User: The target is deoxyuridine 5'-triphosphate nucleotidohydrolase: MPCSEDIAAVSPSKRARPSEAPQRLRFMRLSEHATAPTRGSALAAGFDLYSAYDYTIPPMEKALVKTDIQIALPSGCYGRVAPRSGLAAKHFIDVGAGVIDEDYRGNVGVVLFNFGKEKFEVKKGDRIAQLICERIYYPEIEEVQGLEDTERGAGGFGSTGKN

The starting binder is a nanobody: QVQLVESGGSLVQPGGSLRLSCAASGRTFFLYRMGWFRQAPGKEREFVAAIDWFGETTNYADSAKGRFTLSRDNTKNTVYLQMNSLKPDDTAVYYCAAGEGQGVGTGASSYAYWGQGTQVTVSS

Modelled complex:
């Protein structure tokens, strides 16, 4: 099976390219209590996050829940920790403090607020939030002395009143 | 809302040590990542160190690595910056800062709340 010749190559120039490779959320478990993040379907907006421990959240109180995973967000993204609609609608559980910086490598945490009237139990392995990787720009900030108006900027409502 | 008050700044000889404390008011301290910045006269405020809300992940500026240690005690709502092997270049006002979200980033704009500062002077 000798091959005759290959088309090695010709031109030495590098091709810059648009990356079409799939973006990946990389993660590691920080303990045996971690559950890997999962996506409920191929087009789900986020990855499910799971509690690594048990928590009891009294009414009108909060808990800082450890997932015991660390992540590497795709370049250009921050991580948004968002509520699960079922917990919000059925149990009055909301998620707070939901921004994860792109370069954060610590234990991913979820703040749960219990706005309900009953205590809420979180068990190890429960799905408690979702993680959405959102692309953003990182602009440099510039203070200026004035901003140009826009065609829609200051016009909230007309002067017409009907009177 | 969190109010931050630094303490512990003083005059110290080169090679000396100093521990800064930052006390946070309120019941929301556990929600914040915490950082220390410093500003020498005539210079821009620069990052020194940051610690995540669990107290487990830290980030240090190159000028602080190996000499400064950042820790937090969420039961006392306090952050500590232990500074060893101090050099004249460490002379500055040191500011405690708090930011929302999960990160140990170095940019001052990532921190929404700031203390009033405590002066550290290292001179022979």
């Amino acid at each position: 099976m000798p091959c005759s010749e290959d088309i090695a190559a010709v031109s030495p120039s590098k091709r810059a390219r648009p990356s079409e490779a799939p973006q990946r959320l990389r993660f590691m478990r920080l303990s045996e209590h971690a559950t890997a993040p999962t996506r409920g379907s191929a087009l789900a907006a986020g990855f499910d996050l799971y509690s690594a421990y048990d928590y009891t959240i009294p009414p009108m109180e909060k808990a800082l829940v450890k997932t015991d995973i660390q992540i590497a967000l795709p370049s250009g993204c921050y991580g948004r920790v968002a509520p699960r609609s079922g917990l919000a609608a059925k149990h009055f559980i909301d998620v707070g403090a939901g921004v994860i910086d792109e370069d954060y490598r610590g234990n991913v945490g979820v703040v749960l607020f219990n706005f309900g009237k009953e205590k809420f139990e979180v068990k190890k392995g429960d799905r408690i939030a979702q993680l959405i990787c959102e692309r953003i720009y990182y602009p440099e900030i510039e203070e200026v002395q004035g901003l140009e108006d826009t065609e829609r900027g200051a016009g909230g409502f007309g002067s017409t009143g009907k009177n | 809302q969190v109010q931050l008050v630094e303490s512990g700044g003083s005059l110290v000889q080169p090679g000396g040590s100093l521990r800064l404390s930052c006390a946070a008011s309120g019941r929301t301290f556990f929600l914040y990542r915490m950082g220390w910045f410093r500003q020498a006269p005539g210079k821009e405020r620069e990052f020194v160190a940051a610690i995540d809300w669990f107290g487990e992940t830290t980030n240090y500026a190159d000028s602080a690595k190996g000499r400064f240690t950042l820790s937090r005690d969420n039961t006392k709502n306090t952050v500590y910056l232990q500074m060893n092997s101090l050099k004249p270049d460490d002379t500055a006002v040191y500011y405690c800062a708090a930011g929302e979200g999960q990160g140990v980033g170095t940019g001052a704009s990532s921190y929404a709340y700031w203390g009033q500062g405590t002066q550290v002077t290292v001179s022979s």

Where do they meet?

Model: The site combines target strands bearing Lys62, Leu64, Lys66, Val111 and Phe113 with loops bearing Ala97, Asp101 and Tyr104. All three binder CDR loops reach it, and numbering is sequential along each chain. Every structure and binding effect described here is computed rather than measured.

User: The binder's CDR3 residue Gln102 pairs its backbone with target Val99 and Asp101, hydrogen-bonds to the Gly109 backbone, and lies against Ile100 and Tyr104. What does Q102R do?

Model: It is predicted to be severely damaging, and the starting design stays. The variant has no reliable binding pose. A longer, charged side chain probably cannot reproduce glutamine's close fit against the target backbone.

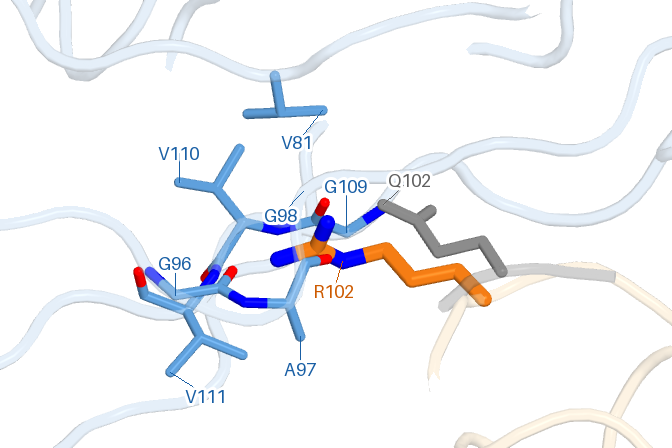
Q102R laid onto the earlier pose near target Val81, Ala97, Gly109 and Val111, with the old side chain gray, the new one orange and target residues blue. Only one of the repeated predictions is pictured each time, with dashes for its possible hydrogen bonds; the text follows the consensus of the predictions, so the two can differ.

User: Binder Gly99, also in CDR3, has no lasting target contact. What about G99T?

Model: This edit is predicted to be tolerated, with no clear gain, so it is not kept. Threonine also stays clear of the target, which likely explains the indifference.

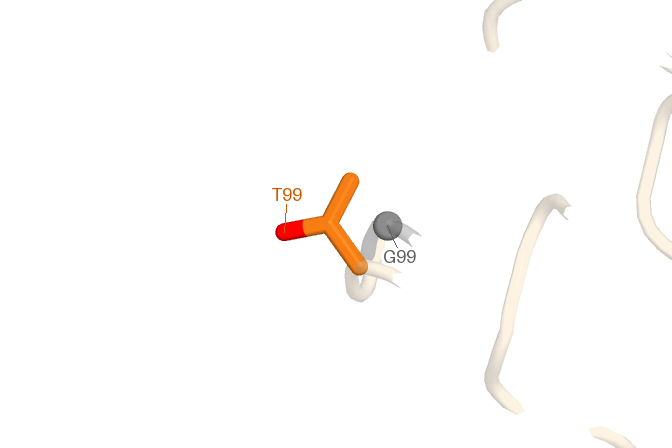
G99T, with no target residue near enough to draw.

User: In CDR2, binder Trp53 rests on target Leu64, Ala97, Gly109 and Val111. How does W53I fare?

Model: It is predicted to be highly advantageous and gives the best design so far. Isoleucine only grazes Leu64 and Val111, but other binder residues gain contacts: Phe30 with target Phe113, Leu31 with Gly96, and Gln102 with the Ala97 backbone through a hydrogen bond. Removing the bulky ring may let the neighbouring loops settle closer.

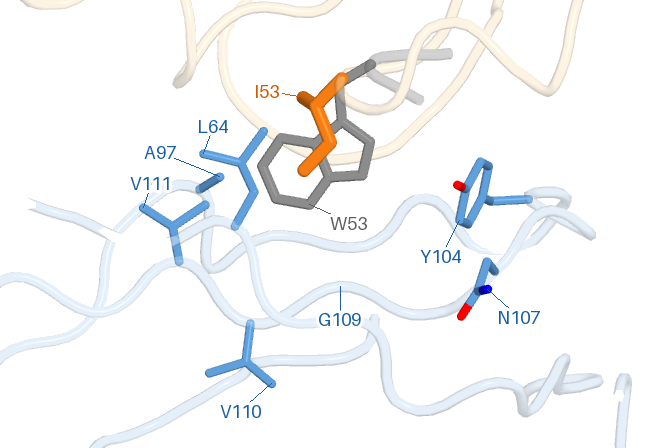
W53I near target Leu64, Ala97, Gly109 and Val111.

User: Binder Gln102 now hydrogen-bonds to the backbone of both target Ala97 and Gly109. What happens with Q102F?

Model: The edit is predicted to be very damaging against the W53I design, and no dependable pose emerges. A phenyl ring adds bulk and cannot supply the amide's hydrogen bonds.

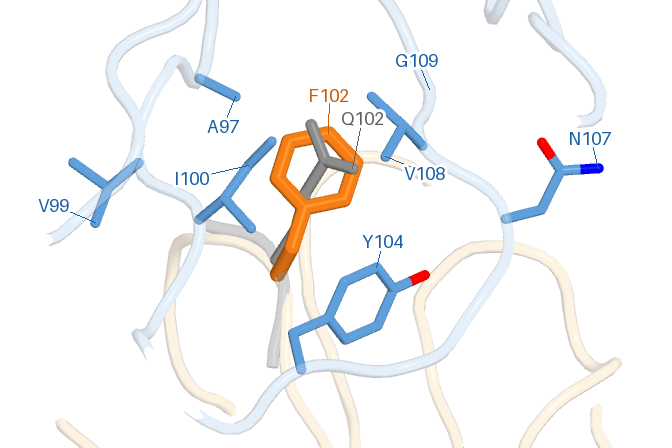
Q102F near target Ala97, Val99, Tyr104 and Gly109.

User: Binder Asp52, in CDR2, touches and hydrogen-bonds to target Tyr104. And D52L?

Model: It is predicted to be strongly damaging. Leucine still touches the tyrosine, as binder Val104 now does, but the hydrogen bond disappears. Binder Phe30 also loses target Val111 and Phe113, and Leu31 loses Gly96. Nonpolar contact apparently cannot replace the carboxylate.

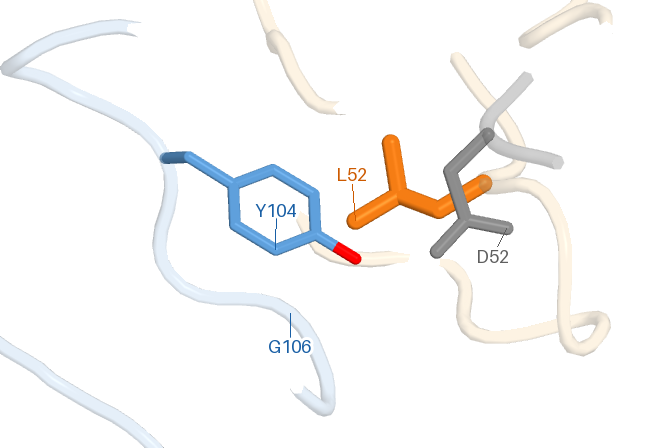
D52L near target Tyr104 and Gly106.

User: What if the same aspartate, with its bond to target Tyr104, undergoes D52P?

Model: Proline is also predicted to be highly damaging. It keeps contact with Tyr104 without hydrogen-bonding to it. Proline may strain the loop, but the loss it shares with leucine points to that polar bond.

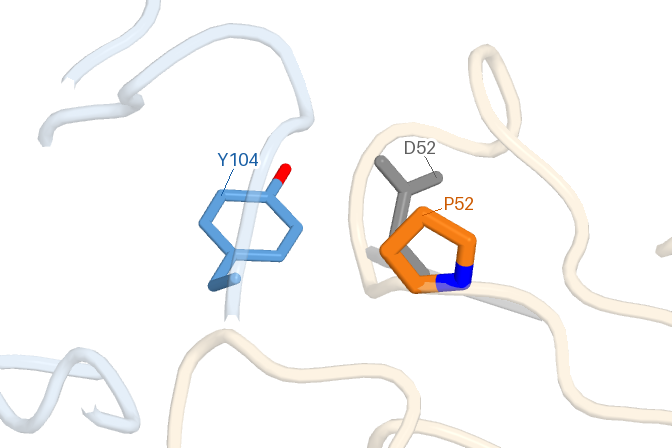
D52P beside target Tyr104.

User: Back at binder Gln102, bonded to the target's Ala97 and Gly109 backbone, what does Q102N do?

Model: The change is predicted to be severely damaging, leaving the pose uncertain. Asparagine retains the amide but is a carbon shorter, so reach probably matters as well as chemistry.

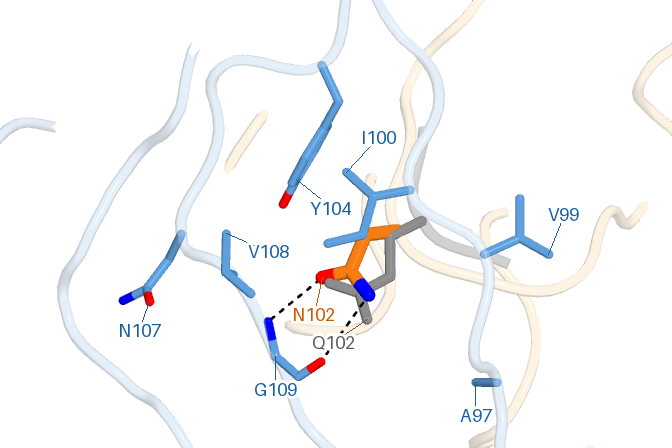
Q102N near target Ala97, Val99, Tyr104 and Gly109.

User: That glutamine also lies against target Ile100 and Tyr104. How about Q102L?

Model: Leucine is predicted to be very damaging too, again without a trustworthy pose. It has roughly glutamine's size but no polar tip. Together, these replacements suggest a need for a neutral amide at just the right distance.

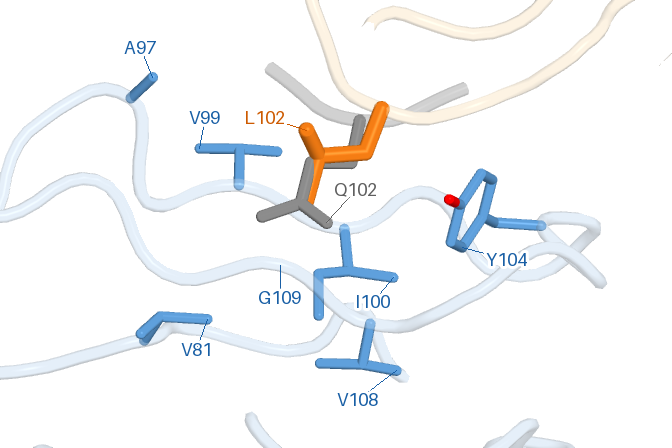
Q102L near target Val81, Ala97, Ile100 and Gly109.

User: In CDR1, binder Phe30 contacts target Lys62, Val111 and Phe113. What comes of F30V?

Model: It is predicted to be advantageous, and W53I+F30V becomes the best design so far. Valine sits against Lys62 and Leu64, while binder Arg27 gains a backbone hydrogen bond to Lys62. A compact side chain may let CDR1 lie more snugly along this strand.

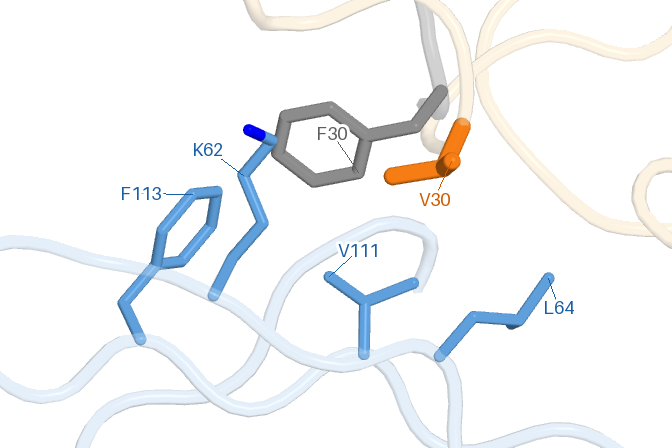
F30V near target Lys62, Leu64, Val111 and Phe113.

User: Binder Arg33, in CDR1, forms a salt bridge with target Asp101. What about R33F?

Model: Compared with W53I+F30V, it is predicted to be damaging. Phenylalanine only brushes Asp101, and the likely cost is leaving that carboxylate without its positive partner.

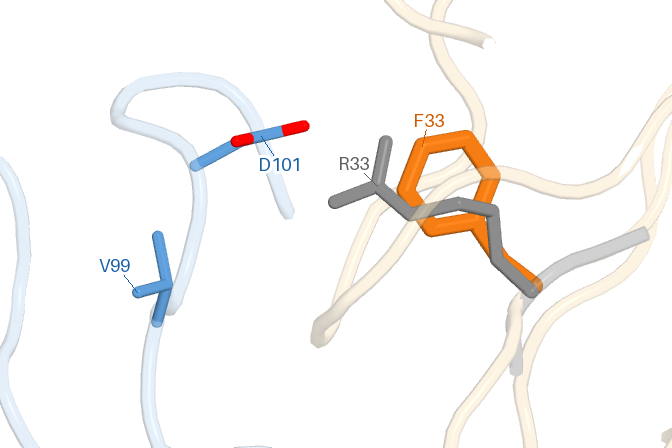
R33F near target Val99 and Asp101.

User: Binder Ile53 now rests against target Leu64. How does I53V compare?

Model: This edit is predicted to be damaging. Valine still meets Leu64, so the contacts alone do not explain it. With a carbon fewer, it may fill the space less well.

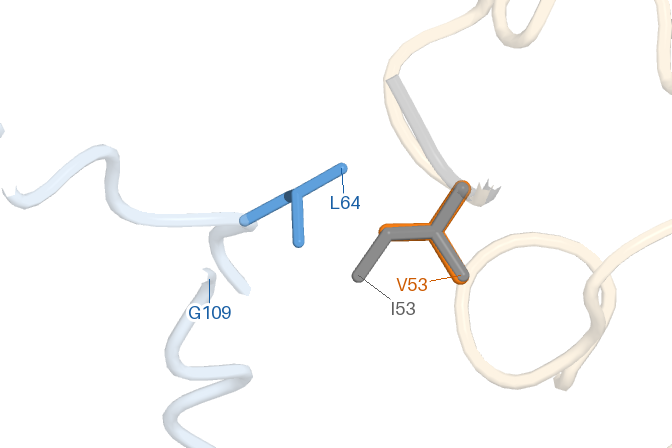
I53V near target Leu64 and Gly109.

User: And I53L, at that same contact with target Leu64?

Model: Leucine is predicted to be tolerated, about level with isoleucine, which stays. It keeps the Leu64 contact, although binder Val30 loses its own, and Arg27 gains a hydrogen bond to the target's Met60 backbone. Medium size seems more important here than branching pattern.

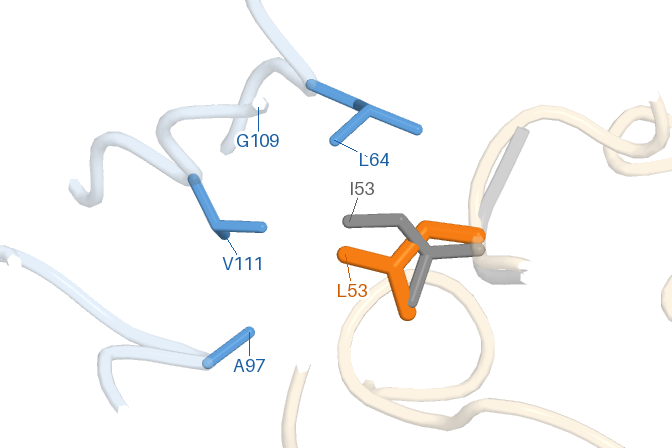
I53L near target Leu64, Ala97, Gly109 and Val111.

User: Binder Gly103, in CDR3, lightly touches target Asp101 and Tyr104. What does G103S bring?

Model: It is predicted to be damaging. Serine contacts and hydrogen-bonds to Asp101, and binder Arg27 bonds to the Met60 backbone, but the Arg33 salt bridge is lost. Serine may compete with the arginine for Asp101, an unfavorable trade.

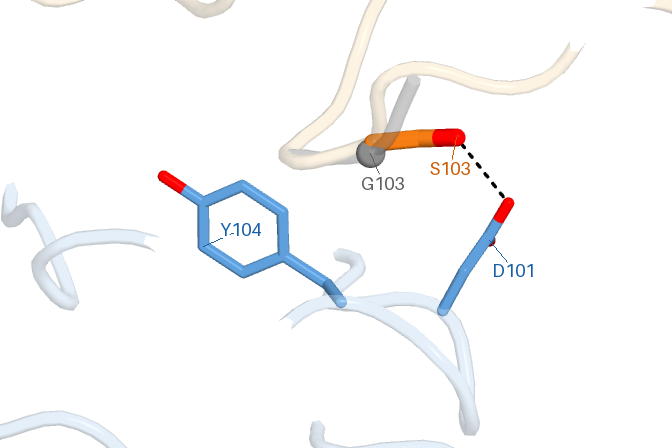
G103S near target Asp101 and Tyr104.

User: Binder Glu56, in CDR2, makes a salt bridge with target Lys66. What follows from E56R?

Model: The charge reversal is predicted to be strongly damaging. Arginine puts a positive charge near Lys66, probably turning attraction into repulsion. A new contact between binder Val30 and target Val111 does not compensate.

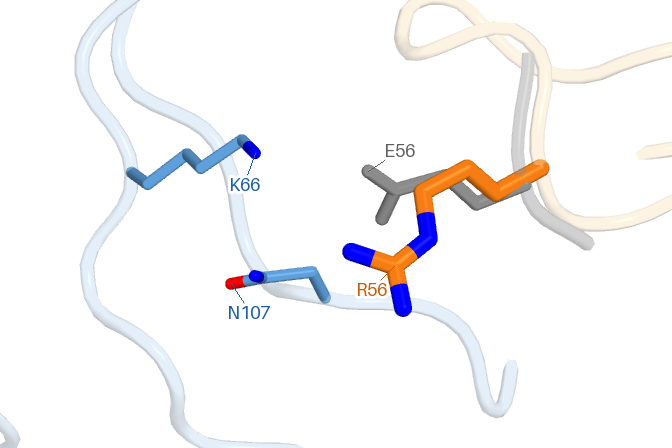
E56R near target Lys66 and Asn107.

User: Its neighbour, binder Thr57, lies against target Gly106. How does T57A fare?

Model: Alanine is predicted to be tolerated, with little change, and is not carried forward. It just skims Tyr104 and Gly106, while binder Arg27 bonds to the Met60 backbone. The threonine contact appears to contribute little.

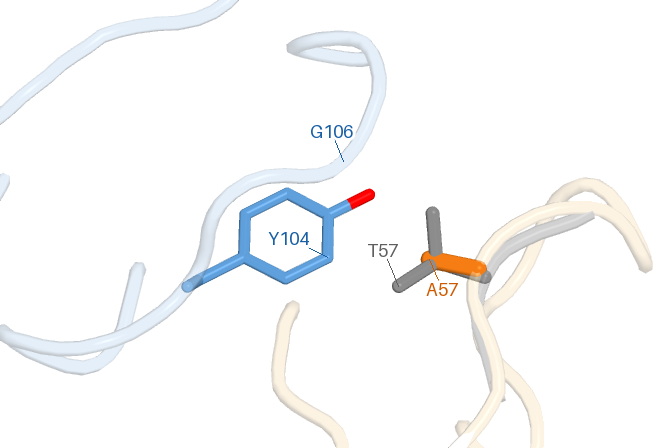
T57A near target Tyr104 and Gly106.

User: Which design is best overall?

Model: W53I+F30V is predicted to be highly advantageous over the start, and its interface is modelled with confidence. Its sequence is: QVQLVESGGSLVQPGGSLRLSCAASGRTFVLYRMGWFRQAPGKEREFVAAIDIFGETTNYADSAKGRFTLSRDNTKNTVYLQMNSLKPDDTAVYYCAAGEGQGVGTGASSYAYWGQGTQVTVSS

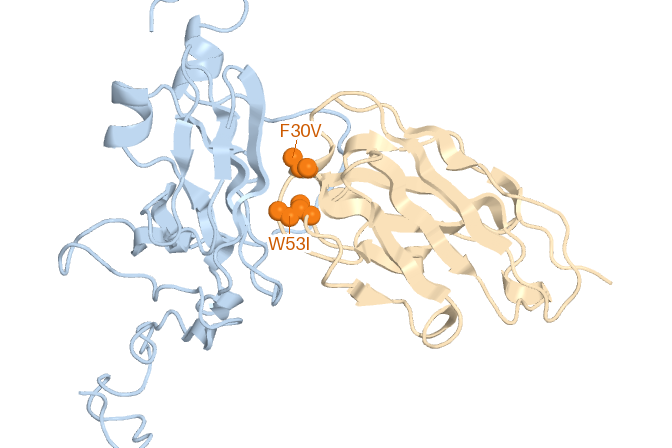
The whole final complex, with the target pale blue, the binder pale orange and the side chains that differ from the start as orange spheres.

User: What does this target want from a binder?

Model: The predictions favor preserving a set of polar anchors. Binder Gln102 bonds to the backbone of target Ala97 and Gly109, and no replacement tried preserves a reliable pose. Position 52 favors aspartate for its hydrogen bond to Tyr104. Position 33 favors a positive charge facing Asp101, and position 56 a negative charge facing Lys66.

Around target Leu64, they favor modest aliphatic side chains: valine at binder position 30, and isoleucine or leucine at 53. Binder Leu31 and Phe54 add nonpolar contact, though neither is varied here. Positions 57 and 99 accept the changes tried.

The predictions argue against the original bulky rings at 30 and 53, shrinking 53 to valine, and replacing the anchors with nonpolar or oppositely charged residues. They also favor keeping glycine at 103, where serine's new hydrogen bond comes with the loss of a salt bridge.